Interleukin-18-binding protein, here from a poxvirus, offers this binder a face of strands and loops dotted with aromatic and other nonpolar side chains, with a short helix at one edge. The 73-residue minibinder covers it mainly with its first two helices.

Target sequence: MRILFLIAFMYGCVHPYVNADEIKCPNLNIVTSSGEFRCTGCVKFMPNFSYMYWLAKDMRSDEDAKFIEHLGEGIKEDETVSTIDGRIVTLQKVLHVTDTNKFDNYRFTCVLTTIDGVSKKNIWLK

Starting binder: QSRKAFRALLFLVEKYSDDEKKQEILTDLRKLVAKYGKSGDEEGLKEDLKKALKKYPDIDEEFRNEIKEIINA

Folding the sequences together gives this model.
């Protein structure tokens, strides 16, 4: 049956073309809405080796950026939400800033660590 | 502060993320981030970091000492 040969040949030629070029994992993106920052990241391969989190730095201070859990009231980090779509995993993590006066001079950083490296994106309330 | 070693590992991996000479060990350390991001097992993390040091004897002294500081955190 030449159908299997033709299918394998057509898939072989098209598969490397499409698979190599067209599966894109966009960079970290942050969507803002009133008091919320939704970080979205993409993991193309080996998604079990990924970790997403937020940091916050007081730009008036010499102190290093802090994890959200150490900042007390007025700010909250949700659990990471993962959505699996075939070979890719989309990660989302929402930061809620409810006390905008307390955090008005802060820089927030979404961080995604994967097997391939570390991606970061900064955002401010202003 | 809880999870002191894990948080130090996160900063270490970020600090050196673009160092081309360290990518082999950094790949293993990023796997540890994923593993221990789901677990509060600080002693397990420190044990695995000791194993990483043994696996990569040729890393520079400054980087080796930073990992040792995490182990002793």
């Amino acid at each position: 049956m030449r159908i299997l040969f033709l299918i394998a040949f057509m898939y072989g030629c098209v598969h490397p073309y499409v698979n190599a070029d067209e599966i894109k994992c966009p960079n970290l993106n942050i969507v803002t809405s009133s008091g919320e920052f939704r970080c979205t990241g993409c993991v193309k391969f080996m998604p079990n080796f990924s970790y997403m989190y937020w940091l916050a730095k007081d730009m008036r201070s010499d102190e290093d950026a802090k994890f959200i859990e150490h900042l007390g009231e007025g700010i909250k980090e949700d659990e990471t939400v993962s959505t699996i779509d075939g070979r890719i995993v989309t990660l989302q993590k929402v930061l809620h800033v409810t006390d905008t006066n307390k955090f008005d001079n802060y820089r927030f950083t979404c961080v995604l660590t994967t097997i391939d490296g570390v991606s970061k994106k900064n955002i401010w309330l202003k | 502060q809880s999870r002191k070693a894990f948080r130090a590992l996160l900063f270490l991996v970020e600090k050196y993320s673009d160092d081309e000479k360290k990518q082999e060990i950094l790949t293993d350390l990023r796997k540890l981030v994923a593993k221990y991001g789901k677990s509060g097992d600080e002693e397990g993390l420190k044990e695995d970091l000791k194993k990483a040091l043994k696996k990569y004897p040729d890393i520079d002294e400054e980087f080796r000492n930073e990992i040792k500081e995490i182990i002793n955190a």

Every verdict on binding is a prediction drawn from a modelled interface, so neither structures nor outcomes are measured. Each step makes one replacement in the current lead, the best design so far, and is judged against it.

## Step 1: Q1->S

The binder's Q1 sits in the loop that begins the chain and has no lasting contact with the target. Is Q1->S a gain, a loss or a wash? A large predicted loss, so glutamine stays. The variant cannot be placed reliably on the target, and the contacts do not explain why.

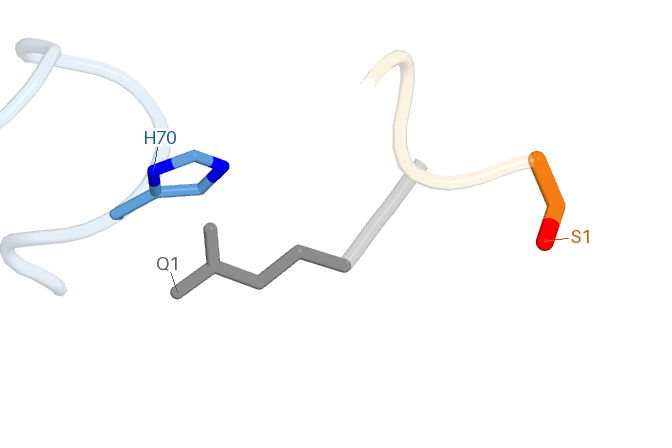
Q1->S is overlaid on the earlier pose near target H70, with the old side chain gray, the new one orange and target residues blue. In every panel, a dashed line is a polar contact in that particular model; only those that persist from model to model count as bonds in the text.

## Step 2: F11->L

In helix 1, the binder's F11 rests against target L55 and F67. Is binding lost with F11->L? No, it is predicted to improve greatly, and this variant becomes the current lead.

Leucine keeps both partners. Nearby, binder L10 and E14 gain backbone hydrogen bonds to target Y53 and K120 respectively, and E14 reaches target V111, although binder K31 loses its contacts. The smaller nonpolar side chain may let the helix settle more snugly.

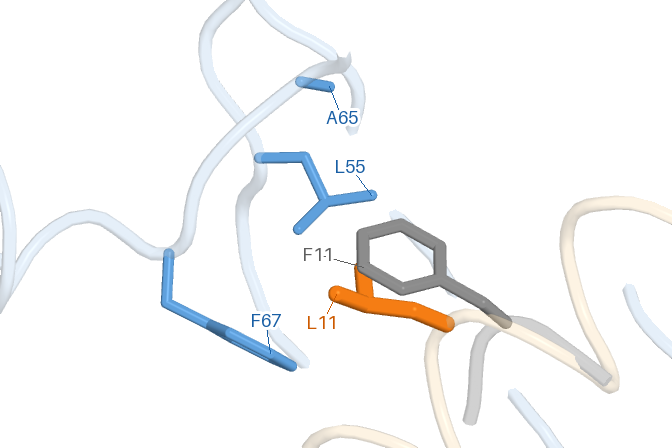
F11->L is shown with target L55, A65 and F67.

## Step 3: F6->R

The binder's F6, also in helix 1, lies against target Y51. Would F6->R be an upgrade for binding? More of a wash, by prediction, so phenylalanine stays.

Arginine still touches Y51 and adds a hydrogen bond to it. Salt bridges to target D64 and K120 appear elsewhere, while binder L10 loses its backbone hydrogen bond. The new polar contacts may only repay the cost of shedding water.

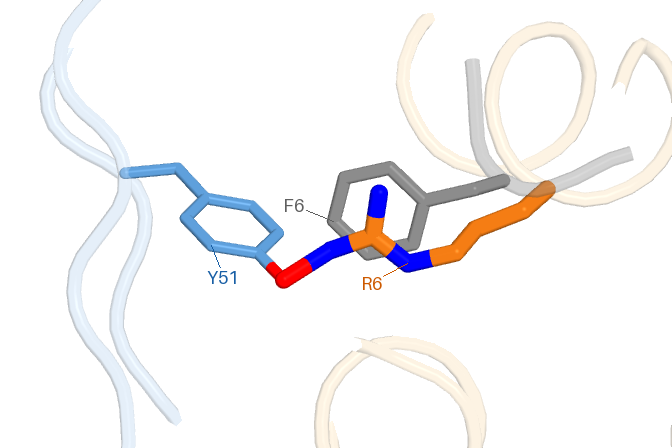
F6->R is shown beside target Y51.

## Step 4: L10->Q

The binder's L10, in helix 1, touches target Y53 and F67 and makes that backbone hydrogen bond to Y53. Would you tag L10->Q as better, worse or a tie? Better, in the model, and it is carried forward.

Glutamine keeps both aromatic neighbors but not the hydrogen bond. Binder E14, T27 and K31 gain contact with target V118, I115 and F49 respectively, while contact with target V111 and hydrogen bonds to target K120 disappear. The benefit may come from a shift in how both helices sit.

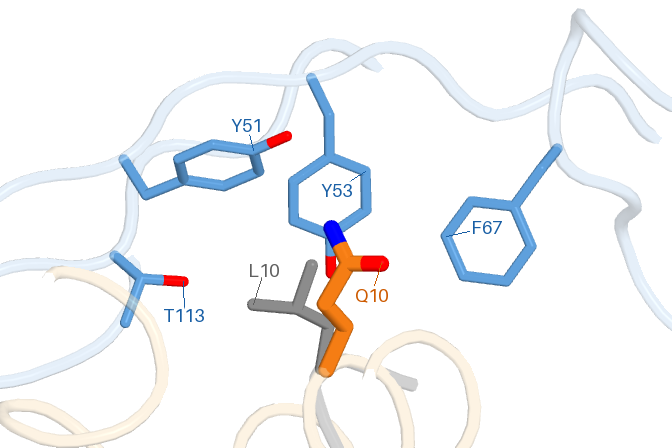
L10->Q is shown among target Y51, Y53, F67 and T113.

## Step 5: R7->K

From helix 1, the binder's R7 leans on target F67 and forms a salt bridge with target E69. Would R7->K hurt how the binder sticks? Yes, it is predicted to hurt badly, and arginine is retained.

Lysine keeps both interactions and even adds a hydrogen bond to target H70, though binder E14 leaves target V118. These contacts hardly explain the drop. Perhaps arginine's flat, charged tip suits the aromatic ring better.

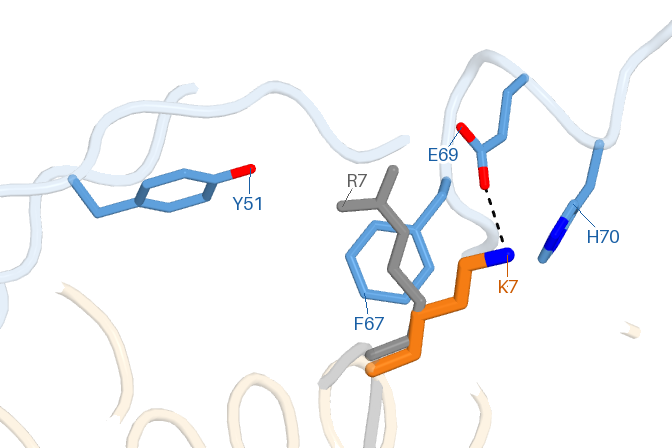
R7->K is shown with target Y51, F67, E69 and H70.

## Step 6: R30->T

The binder's R30, in helix 2, lies along the target segment from T113 to G117 and hydrogen bonds to the backbone of T114 and I115. What do you expect from R30->T: gain, loss or wash? A heavy computed loss, leaving the current lead unchanged. No dependable bound arrangement emerges, and threonine is probably too short to reach that backbone.

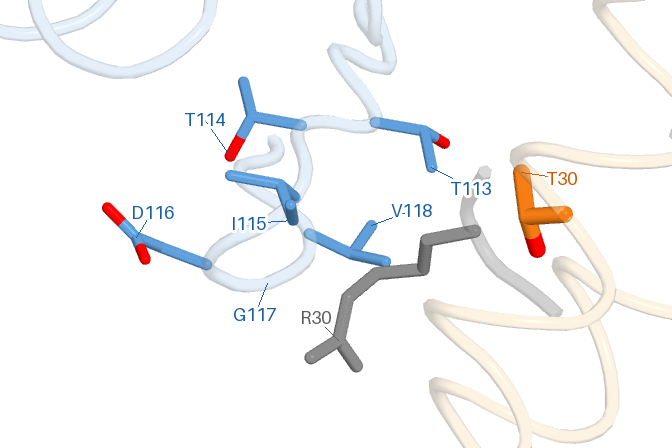
R30->T is overlaid on the earlier pose beside target residues T113 through V118.

## Step 7: G37->F

Farther along helix 2, the binder's G37 only grazes target Y51. Does G37->F cost binding? Yes, predicted binding falls steeply, so glycine stays. The model finds no convincing placement for the variant, which suggests that there is little room for a side chain here.

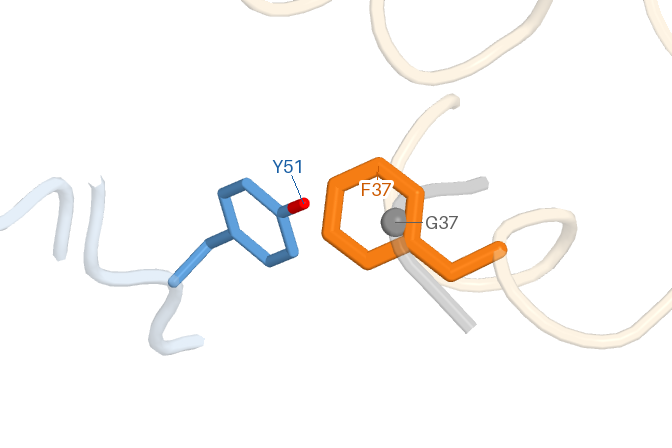
G37->F is overlaid on the earlier pose next to target Y51.

## Step 8: E14->L

The binder's E14, in helix 1, touches target V118 and forms a salt bridge with target K120. Suppose E14->L is swapped in: is that an upgrade? Yes, a predicted upgrade, and it becomes the current lead.

Leucine gives up those contacts and settles against target V111, while binder Q10 gains a backbone hydrogen bond to target Y53. Covering nonpolar surface is probably worth more here than a charge pair that competes with water.

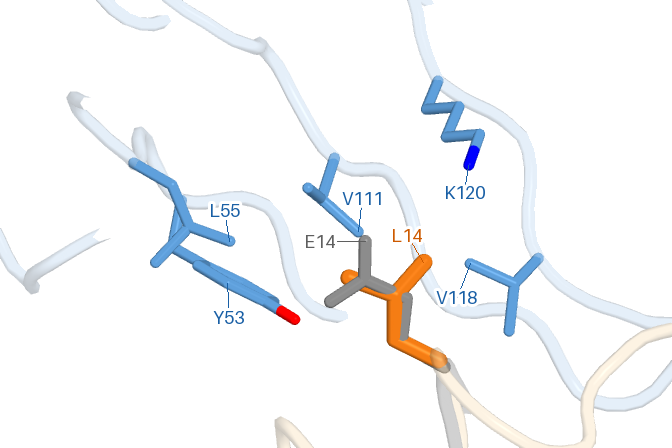
E14->L is shown with target Y53, L55, V111, V118 and K120.

## Step 9: K31->Y

In helix 2, the binder's K31 lies against target F49 and I115. Is K31->Y better, worse or a tie? A computed tie, so lysine remains.

Tyrosine meets the same partners. Target I115 trades contact with binder T27 for binder R30, and binder A34 reaches target S50. Lysine's long carbon chain may already supply the nonpolar surface this spot can use.

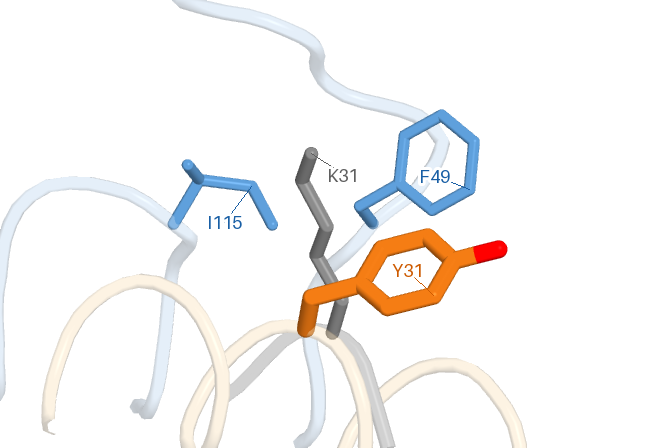
K31->Y is shown with target F49 and I115.

## Step 10: R30->V

The binder's R30 still reaches from helix 2 to the backbone of target T114 and I115. Would R30->V weaken the binder's hold? Yes, it is expected to weaken it severely, and the replacement is dropped.

The variant has no trustworthy bound structure. Valine is short, like threonine, and its side chain cannot donate hydrogen bonds. Both results suggest that arginine's reach and polar tip matter.

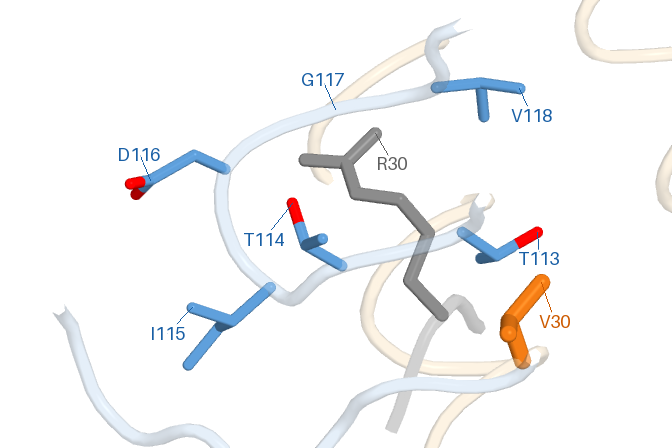
R30->V is overlaid on the earlier pose beside target residues T113 through V118.

## Step 11: G37->V

The binder's G37, in helix 2, just brushes target Y51. Does G37->V bring a gain, a loss or a wash? A large loss is predicted, and glycine is kept.

Valine does press against Y51, as does binder Q10, but Q10 loses its hydrogen bond to target Y53 and binder V33 leaves target T113. As with phenylalanine, added bulk probably keeps helix 2 from sitting close.

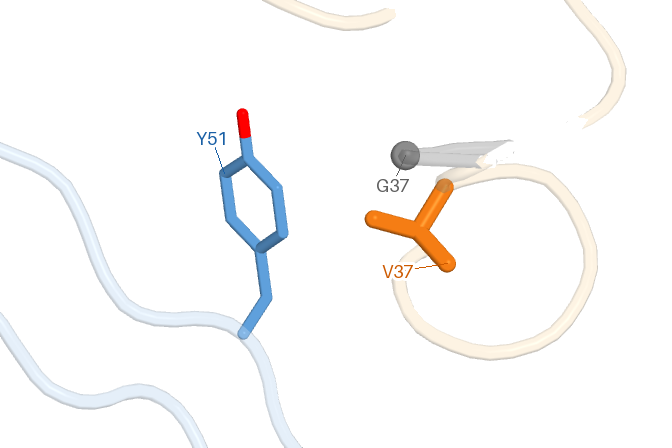
G37->V is shown beside target Y51.

## Step 12: Q10->F

The binder's Q10, in helix 1, nestles against target Y53 and F67, with a backbone hydrogen bond to Y53. Is binding lost with Q10->F? Yes, modelled binding declines sharply, so glutamine stays.

The variant's position on the target is uncertain. Since leucine and glutamine both fit here, a rigid ring may be too bulky, even among aromatic neighbors.

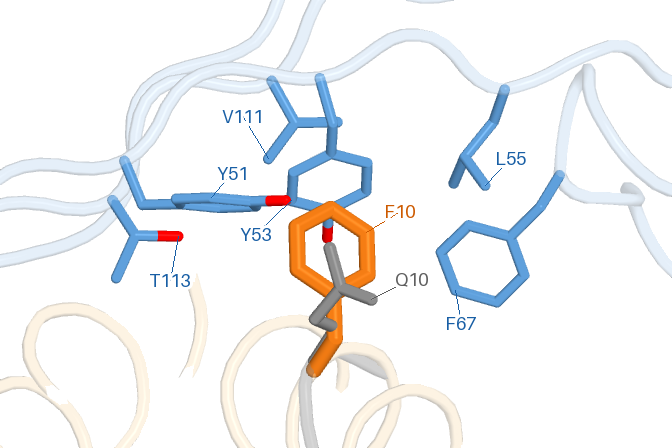
Q10->F is overlaid on the earlier pose among target Y51, Y53, L55, F67, V111 and T113.

## Step 13: S17->N

In the loop after helix 1, the binder's S17 touches target V118. Would swapping in S17->N upgrade binding? No, the prediction is about even, and serine remains.

Asparagine keeps the contact and hydrogen bonds to the backbone of V118, which binder V13 and L14 now touch too. Fixing a flexible polar side chain in place may cost as much as these additions return.

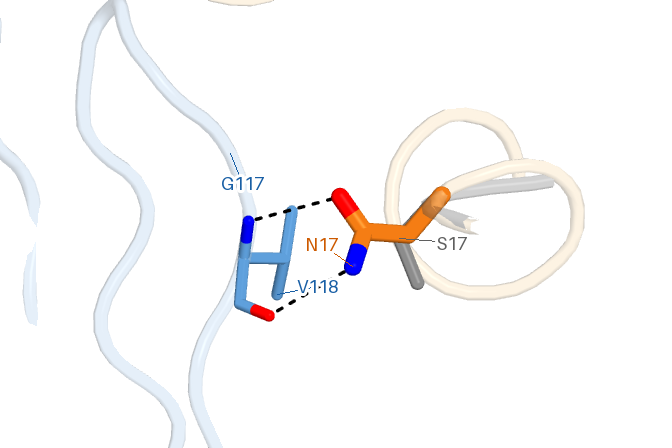
S17->N is shown with target G117 and V118.

## Step 14: L14->D

The binder's L14 rests on target V111 from helix 1. How would you rate L14->D: better, worse or a tie? Worse, by prediction, so leucine holds its place.

Aspartate restores the salt bridge to target K120 and contact with target V118, but leaves V111, and binder Q10 loses its backbone hydrogen bond. Both acidic residues trail leucine, which points to a nonpolar preference here.

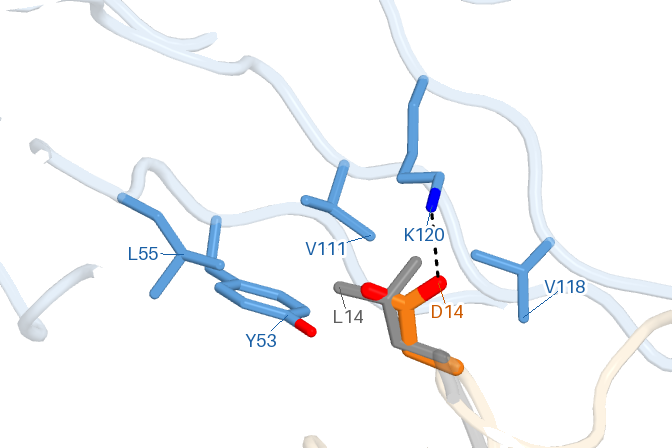
L14->D is shown with target Y53, L55, V111, V118 and K120.

## Step 15: R7->K

The binder's R7 still meets target F67 and E69, but helix 1 now carries L14. Would R7->K hurt in this setting? Yes, it is predicted to hurt, though less than before, and arginine stays.

Lysine again keeps both partners. Elsewhere, binder T27 and K31 lose contact with target I115 and F49 respectively, while binder Q10 and R30 gain contact with target Y51 and I115. With charge preserved both times, arginine's shape is the likelier advantage.

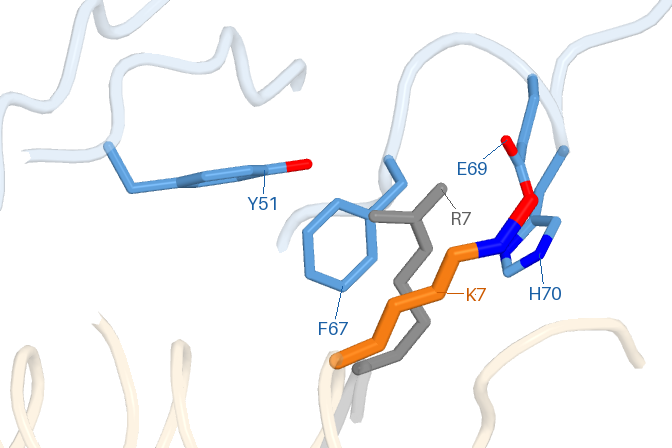
R7->K is shown with target Y51, F67, E69 and H70.

## Step 16: V33->N

In helix 2, the binder's V33 fits against target Y51 and T113. Is V33->N a gain, a loss or a wash? A predicted loss, so valine is kept.

Asparagine only skims Y51, and binder T27 and R30 no longer sit against target I115 and T114 respectively. A polar amide seems a poor substitute for valine's compact nonpolar surface.

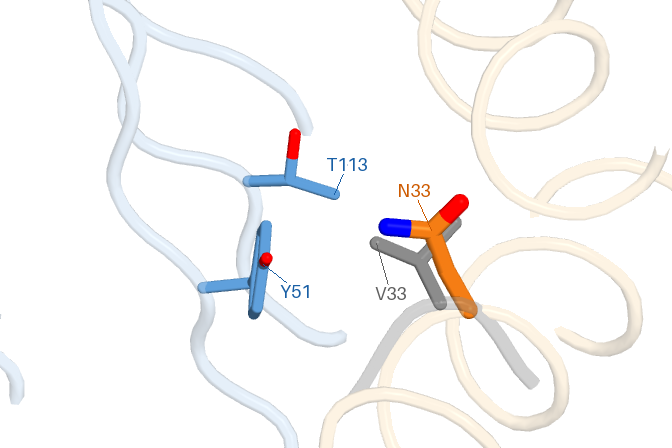
V33->N is shown with target Y51 and T113.

## The resulting design

The best design overall carries F11->L, L10->Q and E14->L. Its interface is modelled with confidence, and it is predicted to bind far better than the starting binder.

Final binder: QSRKAFRALQLLVLKYSDDEKKQEILTDLRKLVAKYGKSGDEEGLKEDLKKALKKYPDIDEEFRNEIKEIINA

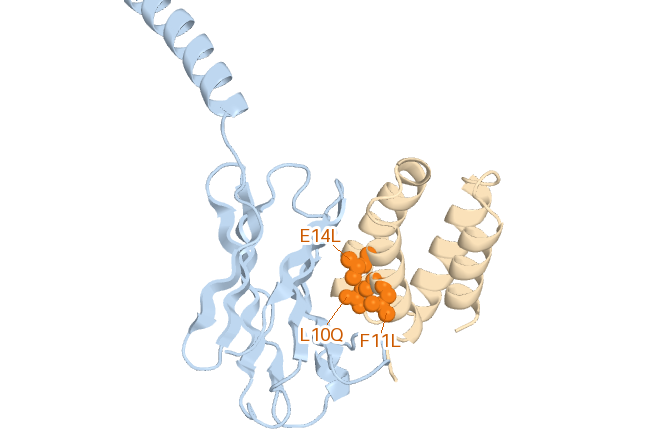
The whole final complex is shown with the target pale blue, the binder pale orange and side chains that differ from the start as orange spheres.

## What this target wants

Along binder helix 1, the predictions favor medium-sized side chains: leucine at 11 against target L55 and F67, glutamine at 10 against target Y53 and F67, and leucine at 14 against target V111. They also prefer arginine to lysine at 7, beside target F67 and E69.

Along binder helix 2, they favor arginine at 30 to reach the backbone of target T114 and I115, nonpolar valine at 33, and glycine at 37 to leave room for target Y51.

They argue against phenylalanine at binder positions 10 and 11, acids at 14, short side chains at 30, a polar amide at 33, bulk at 37 and, for unclear reasons, serine at 1. Positions 6, 17 and 31 tolerate the replacements tried, but extra contacts there bring no predicted gain.